Client: The target is the bacterial copper resistance protein CopC: MKITIASLLLIILAGTARVEAHAFLKEAEPSVGCTVPASPNEVRIRFTENIEPAFSSIQVFDASGKEVDKRDVHLDRSDRALLHVSLPRLGAGIYKVVWRVVSVDTHVTNGNFTFRVTR

The starting minibinder is: NNEDFSVFRAFLEEFRRRPSKDNRRDLEIFLKLLRRRQASGDGSSEEEAAIIASMISEVEELLKRLA

The predicted pose of the binder on its target:
């Protein structure tokens, strides 16, 4: 490639301006893999990018594979990167959180994690 | 990429299965997302560009039926 140093610097700067922004899990409550002493009222997940909630989901499954969340995924009132889903009162057990989000930059990402509820 | 398009195709199939004026707002949001993806143009292949353009056309036709 026959690119001068100055041309290379311009290409690098332009390339960094076009970095695709995928939304990755930044933090979660309940935390990934944690044990909580009581049933949480919700799952909330903060992502590294702002999310389009209309095409995003957080599902929570119990150990039998039954979906237990209230199917009410919504953005936080003040943080467009923070998604919530409500939970009913959960019994003791292991729960799997499955998420799929569409960032405002139109990229789809997904993941999952578990948490445990003791009594 | 292929994972994004599978998700977008699934949304489109859901809208086709249940065409309704109640879905109009979600369909308009979807069209906006597809157009933003098309405009980004960041190294997409000719195949990917054709897929996005086809989905945009399908959504536009669905919105026309709901008008």
């Amino acid at each position: 490639m026959k690119i001068t140093i100055a041309s290379l610097l311009l290409i690098i700067l332009a390339g960094t301006a076009r970095v695709e922004a995928h939304a990755f899990l930044k933090e979660a409550e309940p935390s990934v893999g944690c044990t909580v002493p009581a049933s949480p009222n919700e799952v909330r997940i903060r992502f590294t990018e702002n999310i389009e909630p209309a095409f995003s989901s957080i599902q929570v499954f119990d150990a039998s594979g039954k979906e237990v969340d209230k199917r009410d995924v919504h953005l936080d009132r003040s943080d467009r990167a923070l998604l919530h889903v409500s939970l009913p009162r959960l019994g003791a057990g292991i729960y799997k959180v499955v998420w799929r989000v569409v960032s405002v930059d139109t990229h789809v990402t997904n993941g999952n994690f578990t948490f445990r509820v003791t009594r | 990429n292929n994972e994004d398009f599978s998700v977008f195709r699934a949304f489109l199939e859901e809208f086709r299965r249940r065409p309704s004026k109640d879905n109009r707002r979600d369909l308009e949001i979807f069209l906006k997302l597809l157009r933003r993806r098309q405009a980004s143009g960041d190294g997409s292949s000719e195949e990917e560009a054709a897929i996005i353009a086809s989905m945009i056309s399908e959504v536009e036709e669905l919105l026309k039926r709901l008008a």

Consultant: None of these binders has been made or tested, so all structures and outcomes are predictions.

Client: The first round is D4Y, in the binder's first helix. Asp4 rests on target Val108 and hydrogen-bonds to its backbone. What happens?

Consultant: The variant ranks worse than the starting design, which stays. The model cannot place it reliably, but tyrosine probably fails to reproduce the short aspartate's hydrogen bond to that target strand.

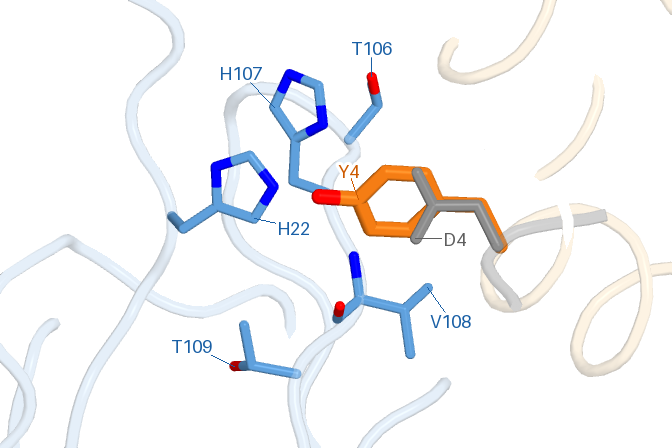
D4Y overlaid on the earlier pose near target His107 and Val108, with the old side chain gray, the new one orange and target residues blue. Throughout, dashed lines are the polar contacts of just the one model drawn; the text goes by what most predictions agree on, which may be fewer bonds.

Client: What about F8L with F15V? In the first helix, Phe8 lies against target Thr106 and Val108, and binder Phe15 against target Phe55.

Consultant: Binding is less likely, by the model, and the new contacts are uncertain. Both replacements are hydrophobic but smaller, so either could leave a gap.

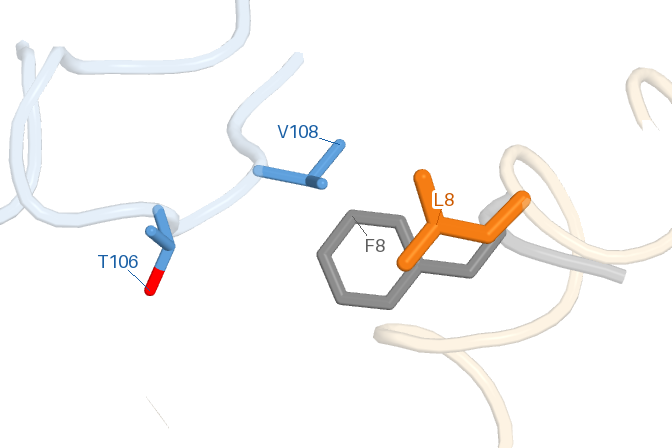
F8L overlaid on the earlier pose beside target Thr106 and Val108.

Client: In the second helix, Arg36 hydrogen-bonds to the backbone of target Val104, while binder Arg37 touches target Thr106 and bonds to its backbone. How do R36I and R37D fare?

Consultant: Together they rank worse, with no dependable binding geometry. Neither new side chain can donate those hydrogen bonds, which may explain the drop.

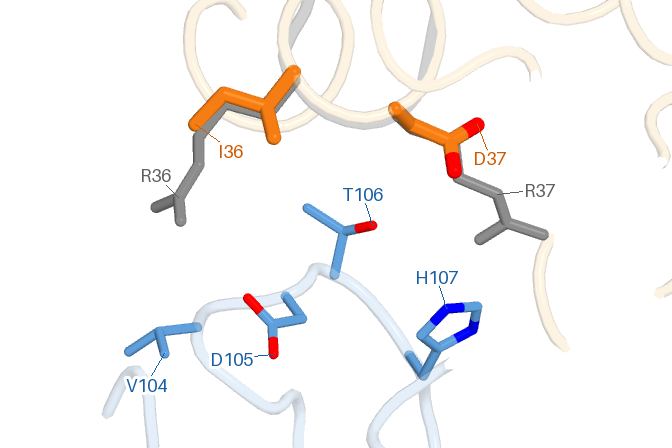
R36I and R37D overlaid on the earlier pose near target Val104, Asp105 and Thr106.

Client: And V7M with R37M? Val7, in the first helix, contacts target Arg100 and Val108, and binder Arg37 meets target Thr106.

Consultant: This pair also ranks worse, and its placement is unclear. Methionine lacks arginine's hydrogen-bond donors and might crowd position 7, but the effects cannot be separated.

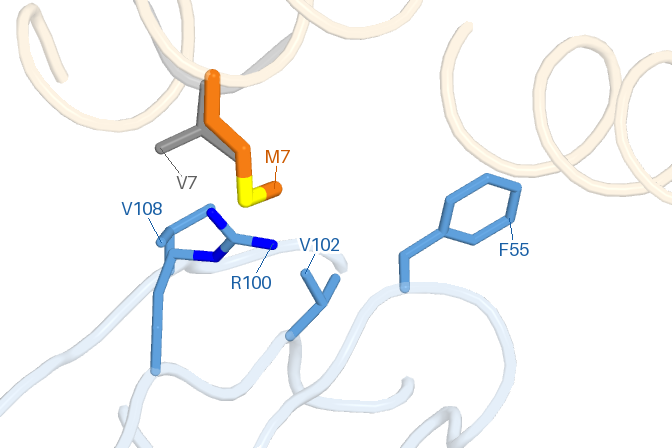
V7M overlaid on the earlier pose near target Arg100, Val102 and Val108.

Client: F8Y adds a hydroxyl to the binder ring that sits against target Thr106 and Val108. What does that do?

Consultant: It makes the starting design less likely to bind, by the model. No trustworthy pose emerges; perhaps the hydroxyl finds no suitable partner in this setting.

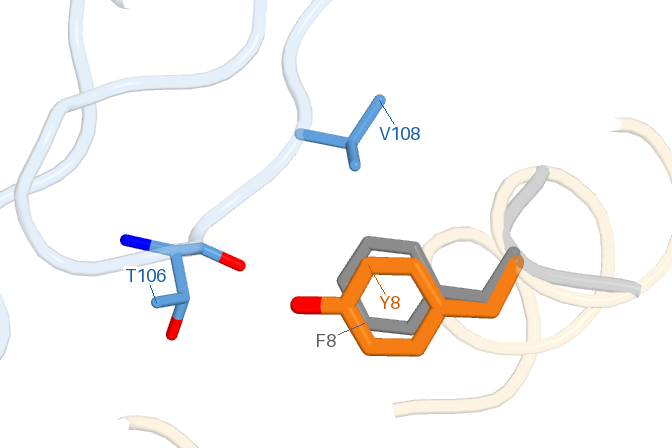
F8Y overlaid on the earlier pose beside target Thr106 and Val108.

Client: Suppose F8N comes with R37Y. Both original residues touch target Thr106, and binder Phe8 also reaches target Val108.

Consultant: The combination ranks worse, leaving its contacts unresolved. Losing the ring's nonpolar surface, the arginine's hydrogen bond to the backbone, or both could be responsible.

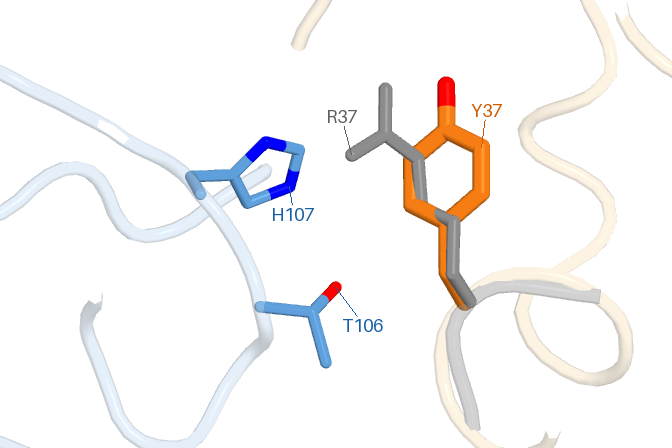
R37Y overlaid on the earlier pose near target Thr106 and His107.

Client: How about D42S, in a binder loop where Asp42 only grazes target Arg18?

Consultant: It ranks about the same, so the starting design remains the best design so far. Ser42 touches and hydrogen-bonds to target Glu20, but that bond may merely replace one with water.

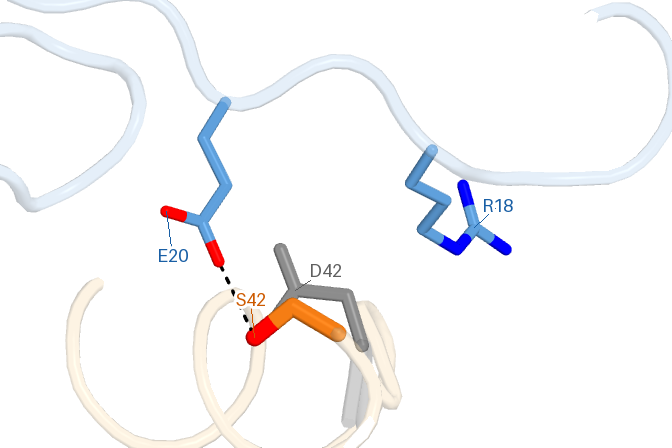
D42S with target Arg18 and Glu20.

Client: This round is F15E, at the first-helix ring that meets target Phe55. What follows?

Consultant: By the model, the variant is less likely to bind. Its pose is uncertain, but a charged carboxylate is probably a poor substitute for an aromatic partner.

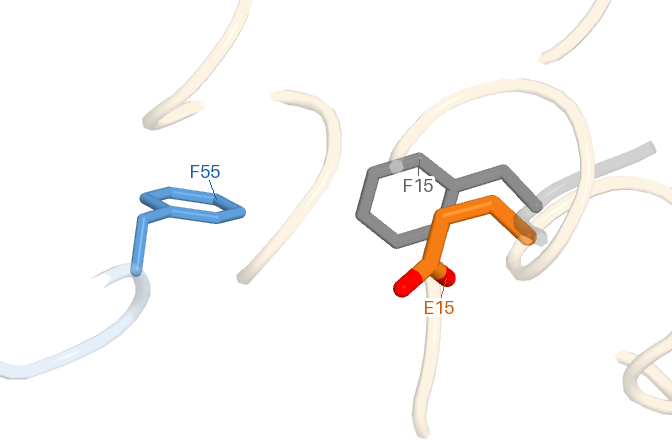
F15E overlaid on the earlier pose beside target Phe55.

Client: What of F8E with D26R? Binder Phe8 covers target Thr106 and Val108, while Asp26, in the second helix, brushes target Ala54 and Phe55.

Consultant: They rank worse, without a reliable placement. Putting charge against the target's valine could be costly, though this round isolates neither mutation.

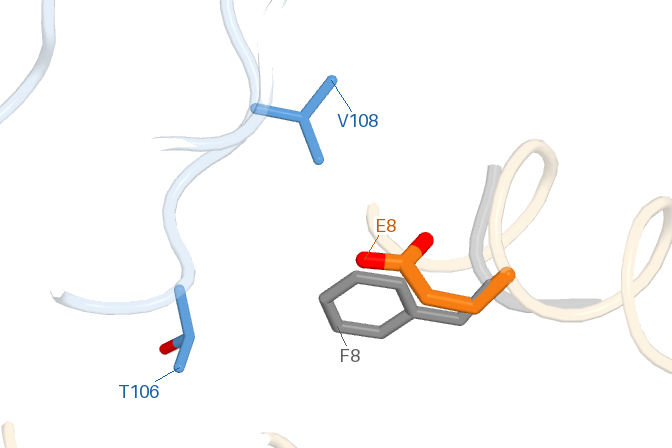
F8E overlaid on the earlier pose beside target Thr106 and Val108.

Client: And A10E? Ala10, in the first helix, has no consistent contact with the target.

Consultant: That ranks better and becomes the best design so far. Glu10 forms a salt bridge with target Arg100. The longer, negative side chain apparently reaches a positive partner that alanine leaves unused.

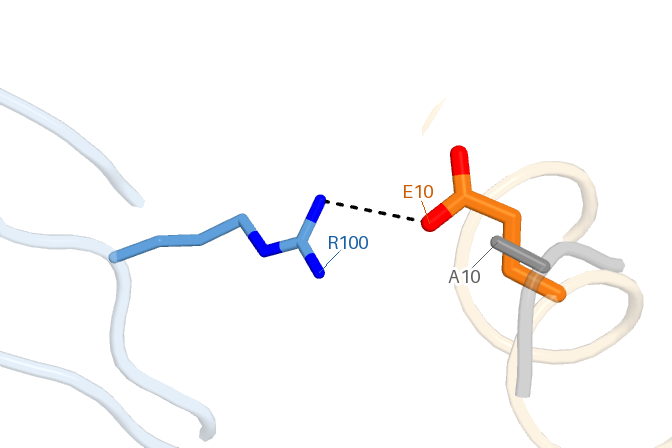
A10E with target Arg100.

Client: With Glu10 kept, what do F11H and R37Y do? Phe11, in the first helix, nestles against target Phe55 and Val102. Binder Arg37 here hydrogen-bonds to both the backbone and side chain of target Thr106.

Consultant: The model finds binding less likely and gives no firm contacts. Histidine may be too polar for that hydrophobic patch, or tyrosine may miss the arginine's bonds.

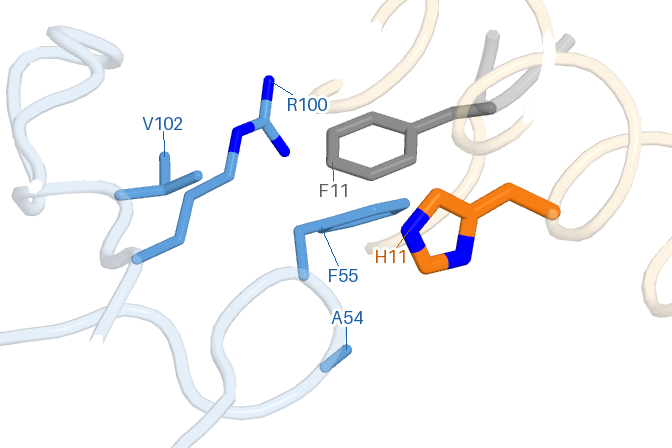
F11H near target Phe55, Arg100 and Val102.

Client: Next come D4L and V7Y. Both original residues touch target Val108, and binder Asp4 hydrogen-bonds to that valine's backbone and to target His107.

Consultant: This ranks far worse than the best design so far. The arrangement is unresolved, but leucine's side chain cannot make those bonds, and tyrosine may be too bulky at position 7.

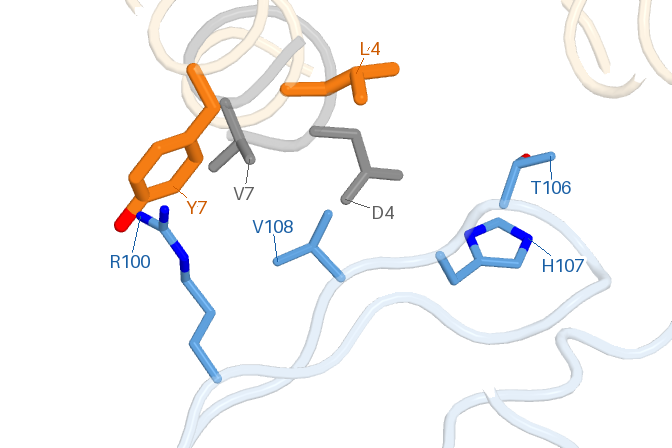
D4L and V7Y overlaid on the earlier pose near target Arg100, His107 and Val108.

Client: What if D4M alone replaces that aspartate, with its bonds to target His107 and Val108?

Consultant: Binding becomes far less likely, by the model, with no convincing pose. Tyrosine, leucine and methionine all offer nonpolar surface, which suggests that aspartate's compact, hydrogen-bonding carboxylate is what matters here.

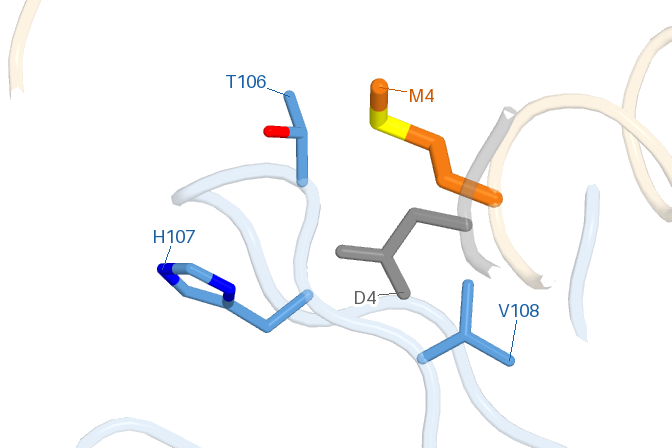
D4M near target Thr106, His107 and Val108.

Client: How does N1S with I29L do? Asn1, at the binder's tip, has no lasting target contact. Ile29, in the second helix, leans on target Ala54 and Phe55.

Consultant: It ranks far better, and both mutations carry forward. Ser1 still has no steady partner, while Leu29 sits against target Phe55. Leucine may suit the helix or that ring better, but the contacts do not explain so large a gain, and neither mutation can take sole credit.

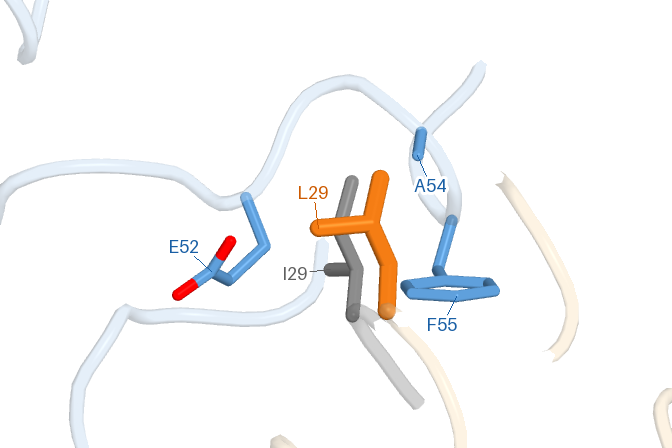
I29L near target Glu52, Ala54 and Phe55.

Client: Then D26K, where binder Asp26 only skims target Ala54 and Phe55?

Consultant: The variant is more likely to bind, by the model, and is now the best design so far. Lys26 hydrogen-bonds to the backbone of target Ala54 and lies along target Phe55. Its long carbon chain and terminal amine seem to suit both features of that loop.

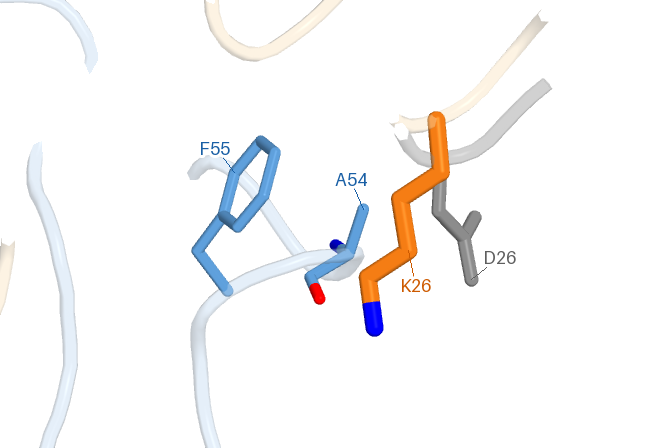
D26K with target Ala54 and Phe55.

Client: What does F8N do alone, with binder Phe8 now resting on target Thr106?

Consultant: It ranks far worse and is dropped. Its contacts cannot be assigned with confidence, but a small polar amide probably cannot fill the ring's space.

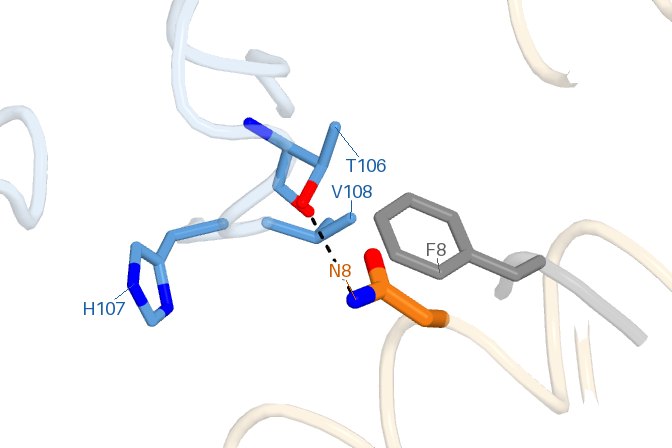
F8N near target Thr106, His107 and Val108.

Client: And F8Y with G43D? Binder Phe8 still meets target Thr106, while Gly43, in a binder loop, has no regular target contact.

Consultant: The pair ranks better and is kept. Tyr8 hydrogen-bonds to the backbone of target Thr106, while binder Arg37 loses its bond to that backbone. Binder Asp43 gains no stable contact. Since F8Y alone ranks worse in the starting design, the intervening mutations may position the hydroxyl more favorably, or G43D may help indirectly.

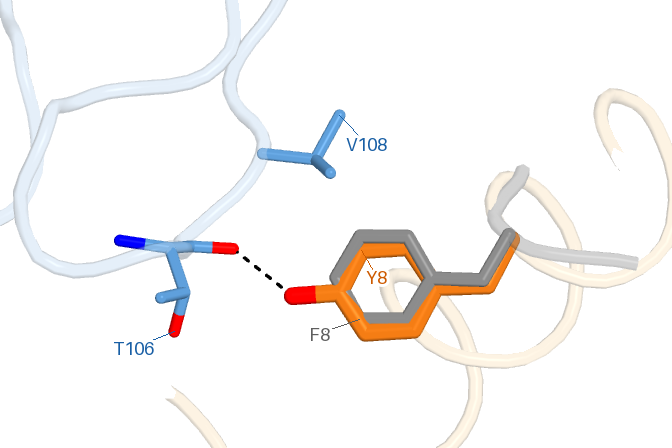
F8Y with target Thr106 and Val108.

Client: Which design is best overall?

Consultant: The one carrying N1S, F8Y, A10E, D26K, I29L and G43D. It ranks far better than the start, with a confidently predicted interface: SNEDFSVYREFLEEFRRRPSKDNRRKLELFLKLLRRRQASGDDSSEEEAAIIASMISEVEELLKRLA

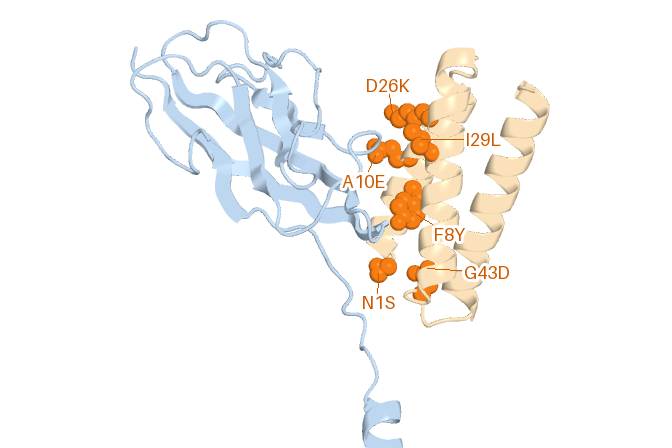
The final complex, with the target pale blue, the binder pale orange and side chains that differ from the start as orange spheres.

Client: What does this target want from a binder?

Consultant: The predictions favor hydrophobic cover over target Phe55 and Val102, supplied by binder Phe11, Leu29, Phe30 and Leu33. They also favor keeping binder Phe15 and an aromatic ring at position 8, where tyrosine's merit may depend on the surrounding sequence.

Along the target's strands, they favor well-placed polar groups. Binder Asp4 hydrogen-bonds to target His107 and the Val108 backbone, binder Glu3 bonds to target Asn110, and binder Glu10 pairs with target Arg100. Among them, the binder's compact Val7 fits against target Arg100 and Val108.

On the second helix, they favor long, basic side chains. Binder Lys26 reaches the backbone of target Ala54, binder Arg36 engages target Glu52 and the Val104 backbone, and binder Arg37 rests on target Thr106.

They disfavor hydrophobic replacements for binder Asp4, nonaromatic residues at position 8 and a negative charge at position 15. Enlarging binder Val7, making Phe11 more polar or replacing Arg36 or Arg37 also looks unfavorable, though that evidence comes only from paired mutations.